Student: How does a small protein hold a surface crowded with carboxylates, where basic and hydrophobic side chains lie among the negative charges? That is the problem at this site on inorganic pyrophosphatase from Methanosarcina mazei.

The target: MTERQVECVLIEIPQGSRNKYEYDKERKVIRFDRMLFSSIVYPCDYGFFPDTLALDGDPLDAMVLMWEPTFPGCVIDVHPVAMLDMEDDKGRDEKILCVPQRDPLWNYIKTIEQVPPHLLKEITHFFETYKNLERKDVVVYGWRDLETARKVIQEAKDRYTEQKKLSNQ

The starting minibinder, 74 residues long: RRSRYPARGGYDSPEAKQRRADQRAERKALEQRYKDAGLSHEAFYAEMRPKHDRRYEEDIRGTREATEEVRRQQ

Folding the sequences together gives this model.
Amino acid sequence: MTERQVECVLIEIPQGSRNKYEYDKERKVIRFDRMLFSSIVYPCDYGFFPDTLALDGDPLDAMVLMWEPTFPGCVIDVHPVAMLDMEDDKGRDEKILCVPQRDPLWNYIKTIEQVPPHLLKEITHFFETYKNLERKDVVVYGWRDLETARKVIQEAKDRYTEQKKLSNQ
Amino acid sequence: RRSRYPARGGYDSPEAKQRRADQRAERKALEQRYKDAGLSHEAFYAEMRPKHDRRYEEDIRGTREATEEVRRQQ
């Protein structure tokens, strides 16, 4: 059934961080953006799929379940299991939930039904609330299955490739 | 701040920006209507979720059409 392709994620923000870090593509460094305004922390490692273009104009976002956090700038092989479907001030803001390929604590998880339910609730709650004190609008519609996650990833890869061709003309 | 990809695709077009703004305004208006009526958050999400799903296909199509228009003008 599943012909799971391994994906590559560049981590910006490690699990447990109250600081938001962002990758600066022009300078090829991780920059400190700001501290979260609430006394909360990222519930998982957070970053993006290189060489993708989401509908918001940035690379497609990724969340990686980790027992021990990585660090800003870490590149890790993963496979997707689900997608958090949400919207912010800039529109659609999909986040792909992944597990690391070479971590036996996590790599057996193939679909959303195998993820601990409370962990999904914690991730949902984090993204519903993490910008409240910044007074920014966020709506979380819920979780989507692996098939949807794969479609979004592939479309983001295709969009990046098409955009790159236009730039090279 | 600036587009991270140098080519102008359909995502940044005035039409795409307006479409996203209209979608947000419609969502906010519906959300407020549910609050004013004393209806649950679950009921609001149940109405919005299918709309949000259908809008994904509209967003994909609109972005592709705008990108193709840019290509024709080059």
């Amino acid at each position: 059934m599943t012909e799971r392709q391994v994906e590559c994620v560049l981590i910006e923000i490690p699990q447990g961080s109250r600081n938001k870090y962002e990758y600066d593509k022009e300078r090829k460094v991780i920059r400190f953006d700001r501290m979260l305004f609430s006394s909360i922390v990222y519930p998982c490692d957070y970053g993006f799929f290189p060489d993708t273009l989401a509908l918001d104009g940035d690379p497609l976002d990724a969340m990686v379940l980790m027992w021990e956090p990585t660090f800003p700038g870490c590149v890790i092989d993963v496979h997707p299991v689900a997608m958090l479907d949400m919207e912010d001030d800039k529109g659609r803001d999909e986040k792909i939930l992944c597990v690391p390929q070479r971590d036996p604590l996590w790599n057996y998880i193939k679909t959303i039904e195998q993820v601990p339910p409370h962990l999904l609730k914690e991730i949902t709650h984090f993204f519903e609330t993490y910008k409240n004190l910044e007074r920014k609008d966020v709506v979380v519609y819920g979780w989507r299955d692996l098939e949807t996650a794969r479609k979004v990833i592939q479309e983001a890869k295709d969009r990046y490739t098409e955009q790159k061709k236009l730039s090279n003309q | 701040r600036r587009s991270r990809y140098p080519a102008r695709g359909g995502y940044d077009s005035p039409e795409a920006k307006q479409r996203r703004a209209d979608q947000r305004a419609e969502r906010k208006a519906l959300e407020q209507r549910y609050k004013d009526a004393g209806l649950s958050h679950e009921a609001f999400y149940a109405e919005m979720r299918p709309k949000h799903d259908r809008r994904y296909e509209e967003d994909i199509r609109g972005t592709r059409e705008a990108t193709e228009e840019v290509r024709r003008q080059q």

Tutor: Charged groups give up water reluctantly, so they need suitable partners at an interface. All structures and binding effects here are computed predictions, not experimental findings. Each variant is compared with the best design so far, the incumbent.

Student: Does D53E make this a better binder?

Tutor: No, a worse one, by prediction. In binder helix 2, Asp53 forms a salt bridge with target Arg144 while lying near target Asp85. A longer side chain may upset that balance of attraction and repulsion, but the variant has no reliable pose to check.

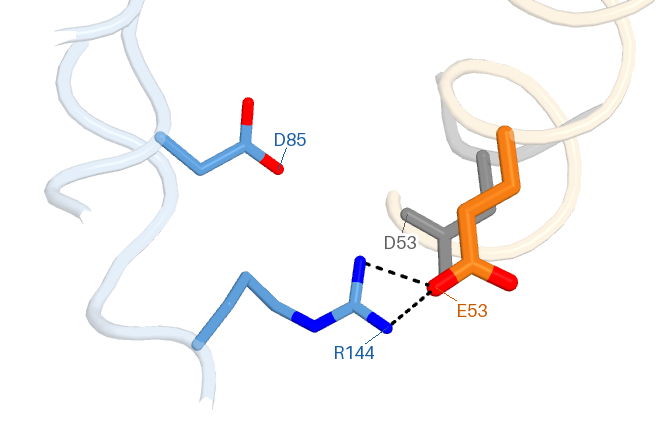
D53E beside target Asp85 and Arg144, with the old side chain gray, the new one orange and target residues blue. Here and below, any dashes link polar atoms that lie close in one sampled model; only those that persist from model to model count as bonds in the text.

Student: Would you keep P6N+R27N+D59M or drop it?

Tutor: Drop it; predicted binding suffers. The binder's loop residue Pro6 only grazes the target, but Arg27 in helix 1 pairs with target Glu87 and Asp137, and Asp59 in helix 2 with target Arg92. Removing those charges plausibly hurts, though the new pose is uncertain and no substitution is isolated.

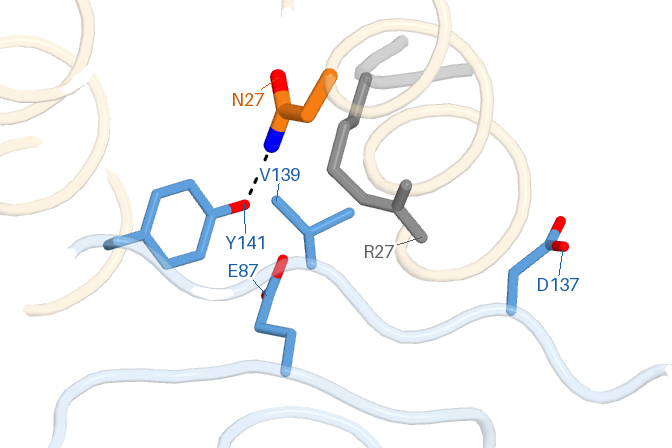
R27N with target Glu87, Asp137, Val139 and Tyr141.

Student: Say we put in Y45L. Gain, loss or no real change?

Tutor: A predicted gain, so it carries forward. In helix 2, Tyr45 skims target Val139 and Val140, whereas leucine rests against target Tyr141 and may fit better. Binder Arg49 also loses contact with target Arg144, perhaps easing repulsion.

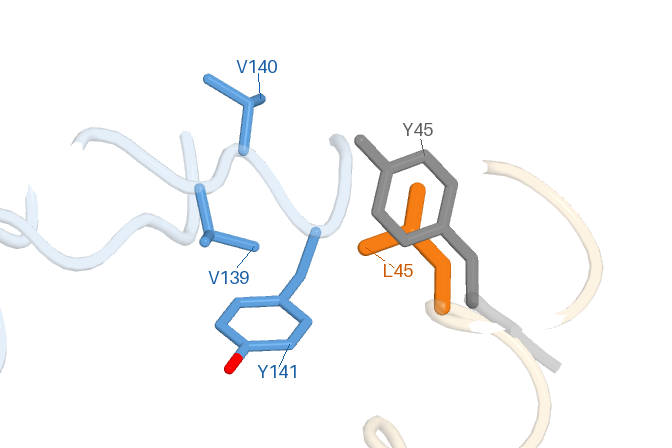
Y45L with target Val139, Val140 and Tyr141.

Student: Is Q74R an improvement?

Tutor: No; modelled binding is neither better nor worse, so Gln74 stays. This terminal residue brushes target Leu166 and Gln169. Arginine hydrogen-bonds to the former's backbone and leans on the latter, but contacts at a presumably mobile chain end may be worth little.

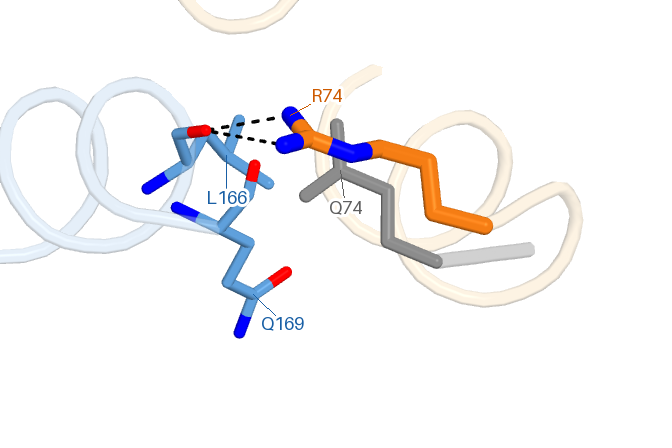
Q74R with target Leu166 and Gln169.

Student: Would Y11T bind better or worse than the incumbent?

Tutor: Neither; it is predicted to bind about the same. Tyr11, in the binder's N-terminal loop, lies against target Gly57, while threonine finds no lasting partner. The pose shifts and binder Pro6 meets target Glu26, possibly compensating. Tyr11 stays.

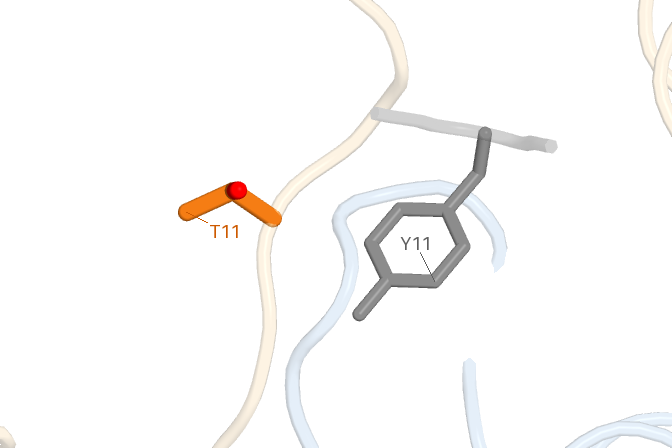
Y11T, with the old binder laid onto the new pose.

Student: What does G9I do to affinity?

Tutor: It raises predicted affinity and joins the incumbent. Gly9, in that same loop, has no steady contact. Isoleucine nestles against target Gln163 and Leu166, with a backbone hydrogen bond to Gln163. It probably anchors the loop, although binder Tyr5 loses its own contact with that glutamine.

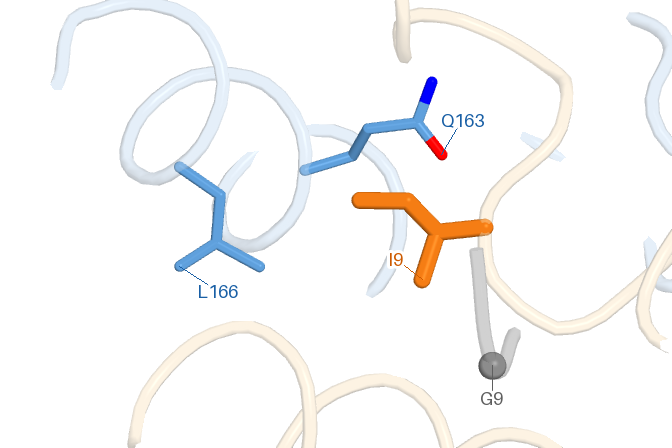
G9I with target Gln163 and Leu166, the old binder laid onto the new pose.

Student: Does Y56V make a better binder?

Tutor: No, the prediction is about the same, and Tyr56 remains. From helix 2, tyrosine touches target Leu55 and Arg92 and hydrogen-bonds to Glu155. Valine keeps only the Arg92 contact, and binder His52 loses hydrogen bonds too. A new salt bridge from binder Arg8 to target Asp58 may offset this.

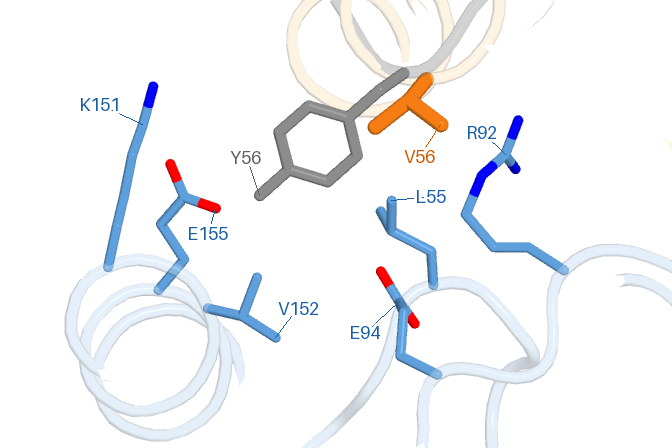
Y56V among target residues including Leu55, Arg92 and Glu155.

Student: Keep A7H or drop it?

Tutor: Either way; computed binding doesn't shift, so the incumbent stands. The loop's Ala7 grazes target Gln163, and histidine makes a backbone hydrogen bond there. Such a bond needs no histidine ring, and apparently adds little.

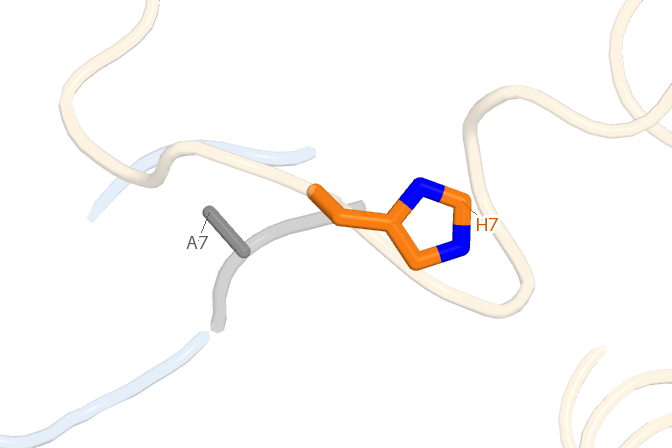
A7H, with the old binder superposed on the new pose.

Student: Suppose we introduce R55L. Gain, loss or no change?

Tutor: A predicted loss. At this helix 2 position, both side chains scarcely reach target Arg92. Elsewhere, binder His52 loses its hydrogen bond to target Glu87 and binder Thr63 leaves target Arg159, but the N-terminal loop gains contacts, so the cause is unclear.

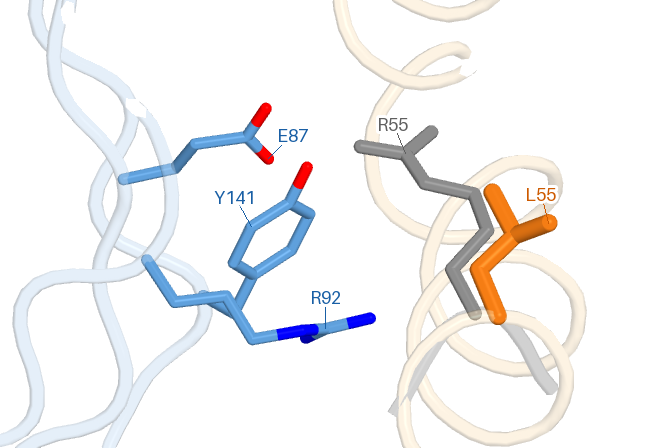
R55L with target Glu87, Arg92 and Tyr141.

Student: Does R71K represent an improvement?

Tutor: No; expected binding is level, and Arg71 stays. Either residue forms a salt bridge from helix 2 to target Glu162, suggesting that the positive charge matters more than the group carrying it.

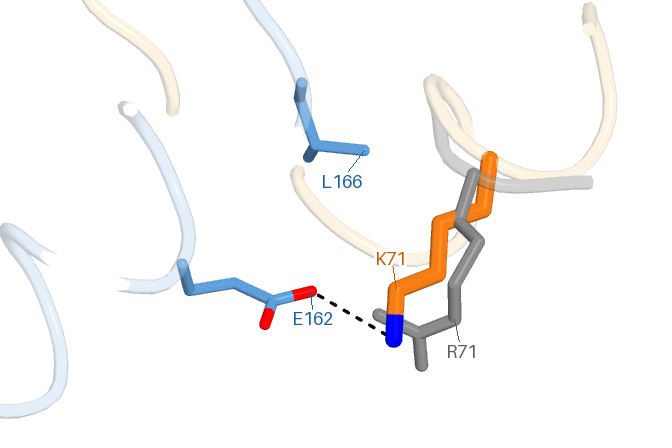
R71K with target Glu162 and Leu166.

Student: Would R2Q bind better or worse?

Tutor: About the same, by prediction. Neither side chain holds the target steadily from this spot near the binder's N-terminus, so there seems little to lose. Arg2 is retained.

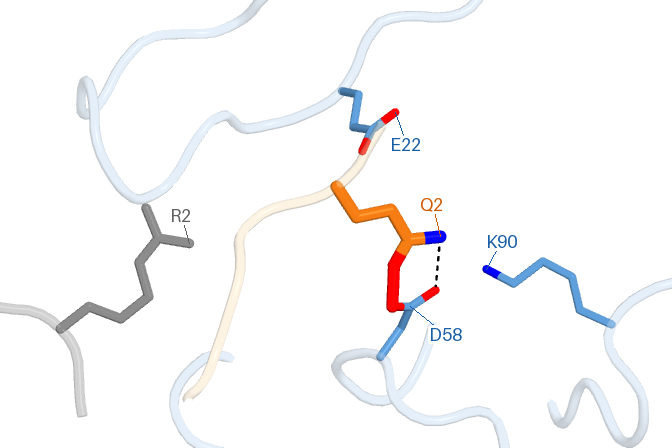
R2Q with target Glu22, Asp58 and Lys90, the old binder laid onto the new pose.

Student: How does R55H affect affinity?

Tutor: It raises computed affinity, giving a new incumbent. Histidine, like arginine, hardly touches target Arg92. Salt bridges appear from binder Arg8 to target Asp58 and binder Lys28 to target Asp137, while one from binder Glu57 to target Lys151 disappears. The benefit may be indirect. Shedding charge can't explain it alone, since leucine does that too, and the Arg8 bridge also appears in neutral variants.

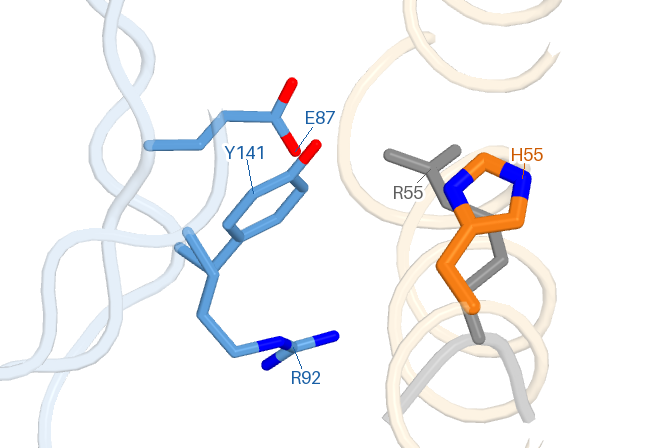
R55H with target Glu87, Arg92 and Tyr141.

Student: Does Y5I+Y11K+R27Y make a better binder?

Tutor: No, a far worse one in the prediction. In the incumbent, Tyr5 brushes target Lys25, Tyr11 lies along target Leu55, Asp56 and Gly57, and Arg27 bridges target Glu87 and Asp137. Tyrosine cannot replace that charge, and both variants lacking Arg27 fare badly. But each carries other substitutions and neither can be placed confidently, so blaming position 27 remains an inference.

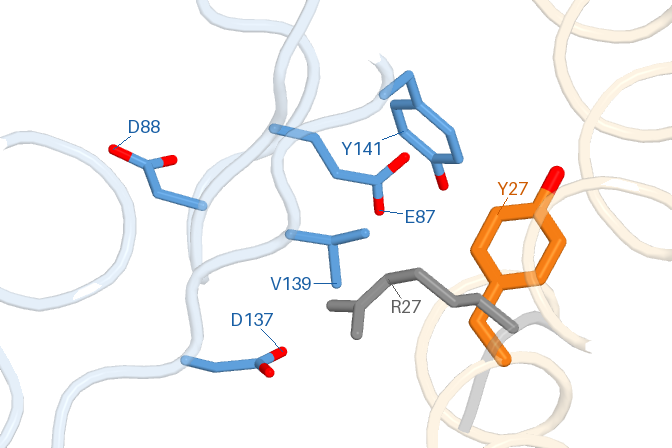
R27Y near target Glu87, Asp137 and Val139, the variant laid onto the earlier design's pose.

Student: Would you keep R4Y+K28R+Y56R?

Tutor: Keep it; predicted binding improves. In the loop, Arg4 has no stable partner, whereas tyrosine settles against target Tyr23, Lys25, Phe48 and Pro59, a patch suited to an aromatic ring. In helix 1, Arg28 preserves lysine's salt bridge to target Asp137. Binder Arg56 still touches target Leu55 and Arg92, but trades tyrosine's hydrogen bond for salt bridges to target Glu94 and Glu155, which may outweigh repulsion from Arg92. The credit belongs to the set.

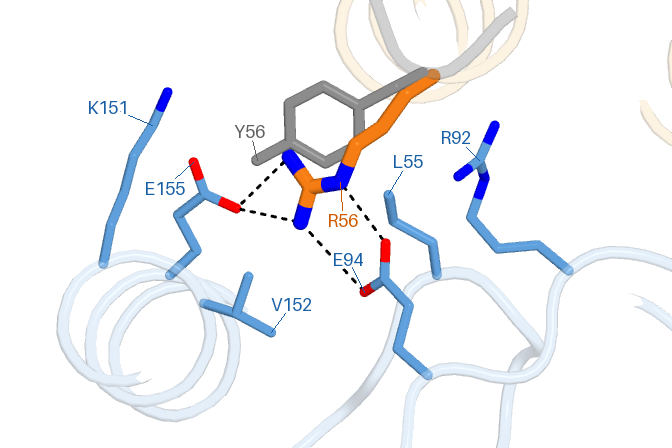
Y56R among target residues including Leu55, Arg92, Glu94 and Glu155.

Student: Say we make R28L+R56Y+R71S. Gain, loss or no real change?

Tutor: A modelled loss, so the incumbent stands. Binder Leu28 merely touches target Asp137, binder Tyr56 returns to hydrogen bonding with target Glu155, and binder Ser71 loses target Glu162. Each substitution removes a charge pairing, a likely cause, though their shares can't be separated.

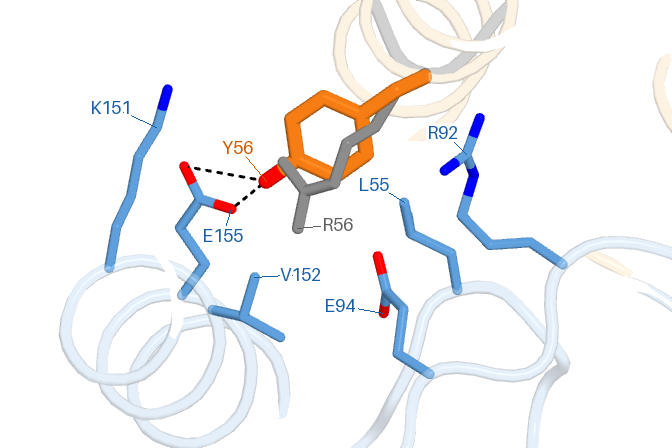
R56Y among target residues including Arg92, Glu94 and Glu155.

Student: Which design comes out best overall?

Tutor: The one carrying R4Y+G9I+K28R+Y45L+R55H+Y56R. It is predicted to bind far better than the start, with a confidently modelled interface.

Its sequence: RRSYYPARIGYDSPEAKQRRADQRAERRALEQRYKDAGLSHEAFLAEMRPKHDRHREEDIRGTREATEEVRRQQ

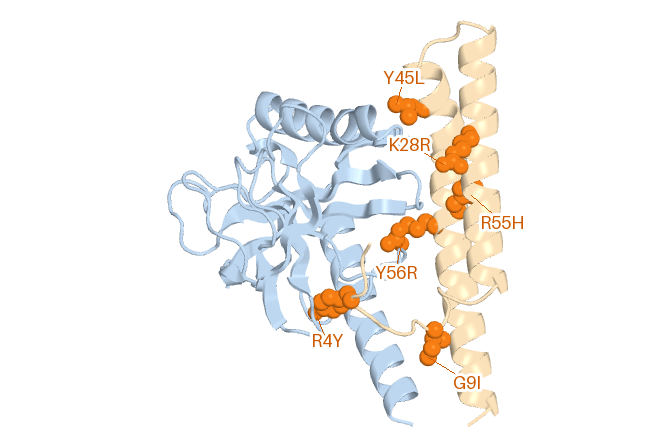
The final complex, with the target pale blue, the binder pale orange and side chains that differ from the start as orange spheres.

Student: So what does this target want from a binder?

Tutor: The predictions favor positive side chains facing its carboxylates: binder Arg27 at target Glu87 and Asp137, Arg28 at target Asp137, Arg56 at target Glu94 and Glu155, and arginine or lysine at position 71 for target Glu162. The target's Arg144 and Arg92 take binder Asp53 and Asp59 respectively, while binder His52 hydrogen-bonds to target Asp85, Glu87 and Arg92.

Around those charges, they favor nonpolar contact: binder Leu45 against target Tyr141, binder Ile9 against target Gln163 and Leu166, and probably binder Tyr4 against the patch around target Phe48. Histidine is preferred at binder position 55, for unclear reasons.

They argue against lengthening binder Asp53, placing leucine at binder position 55, or making combined substitutions that strip out salt bridges.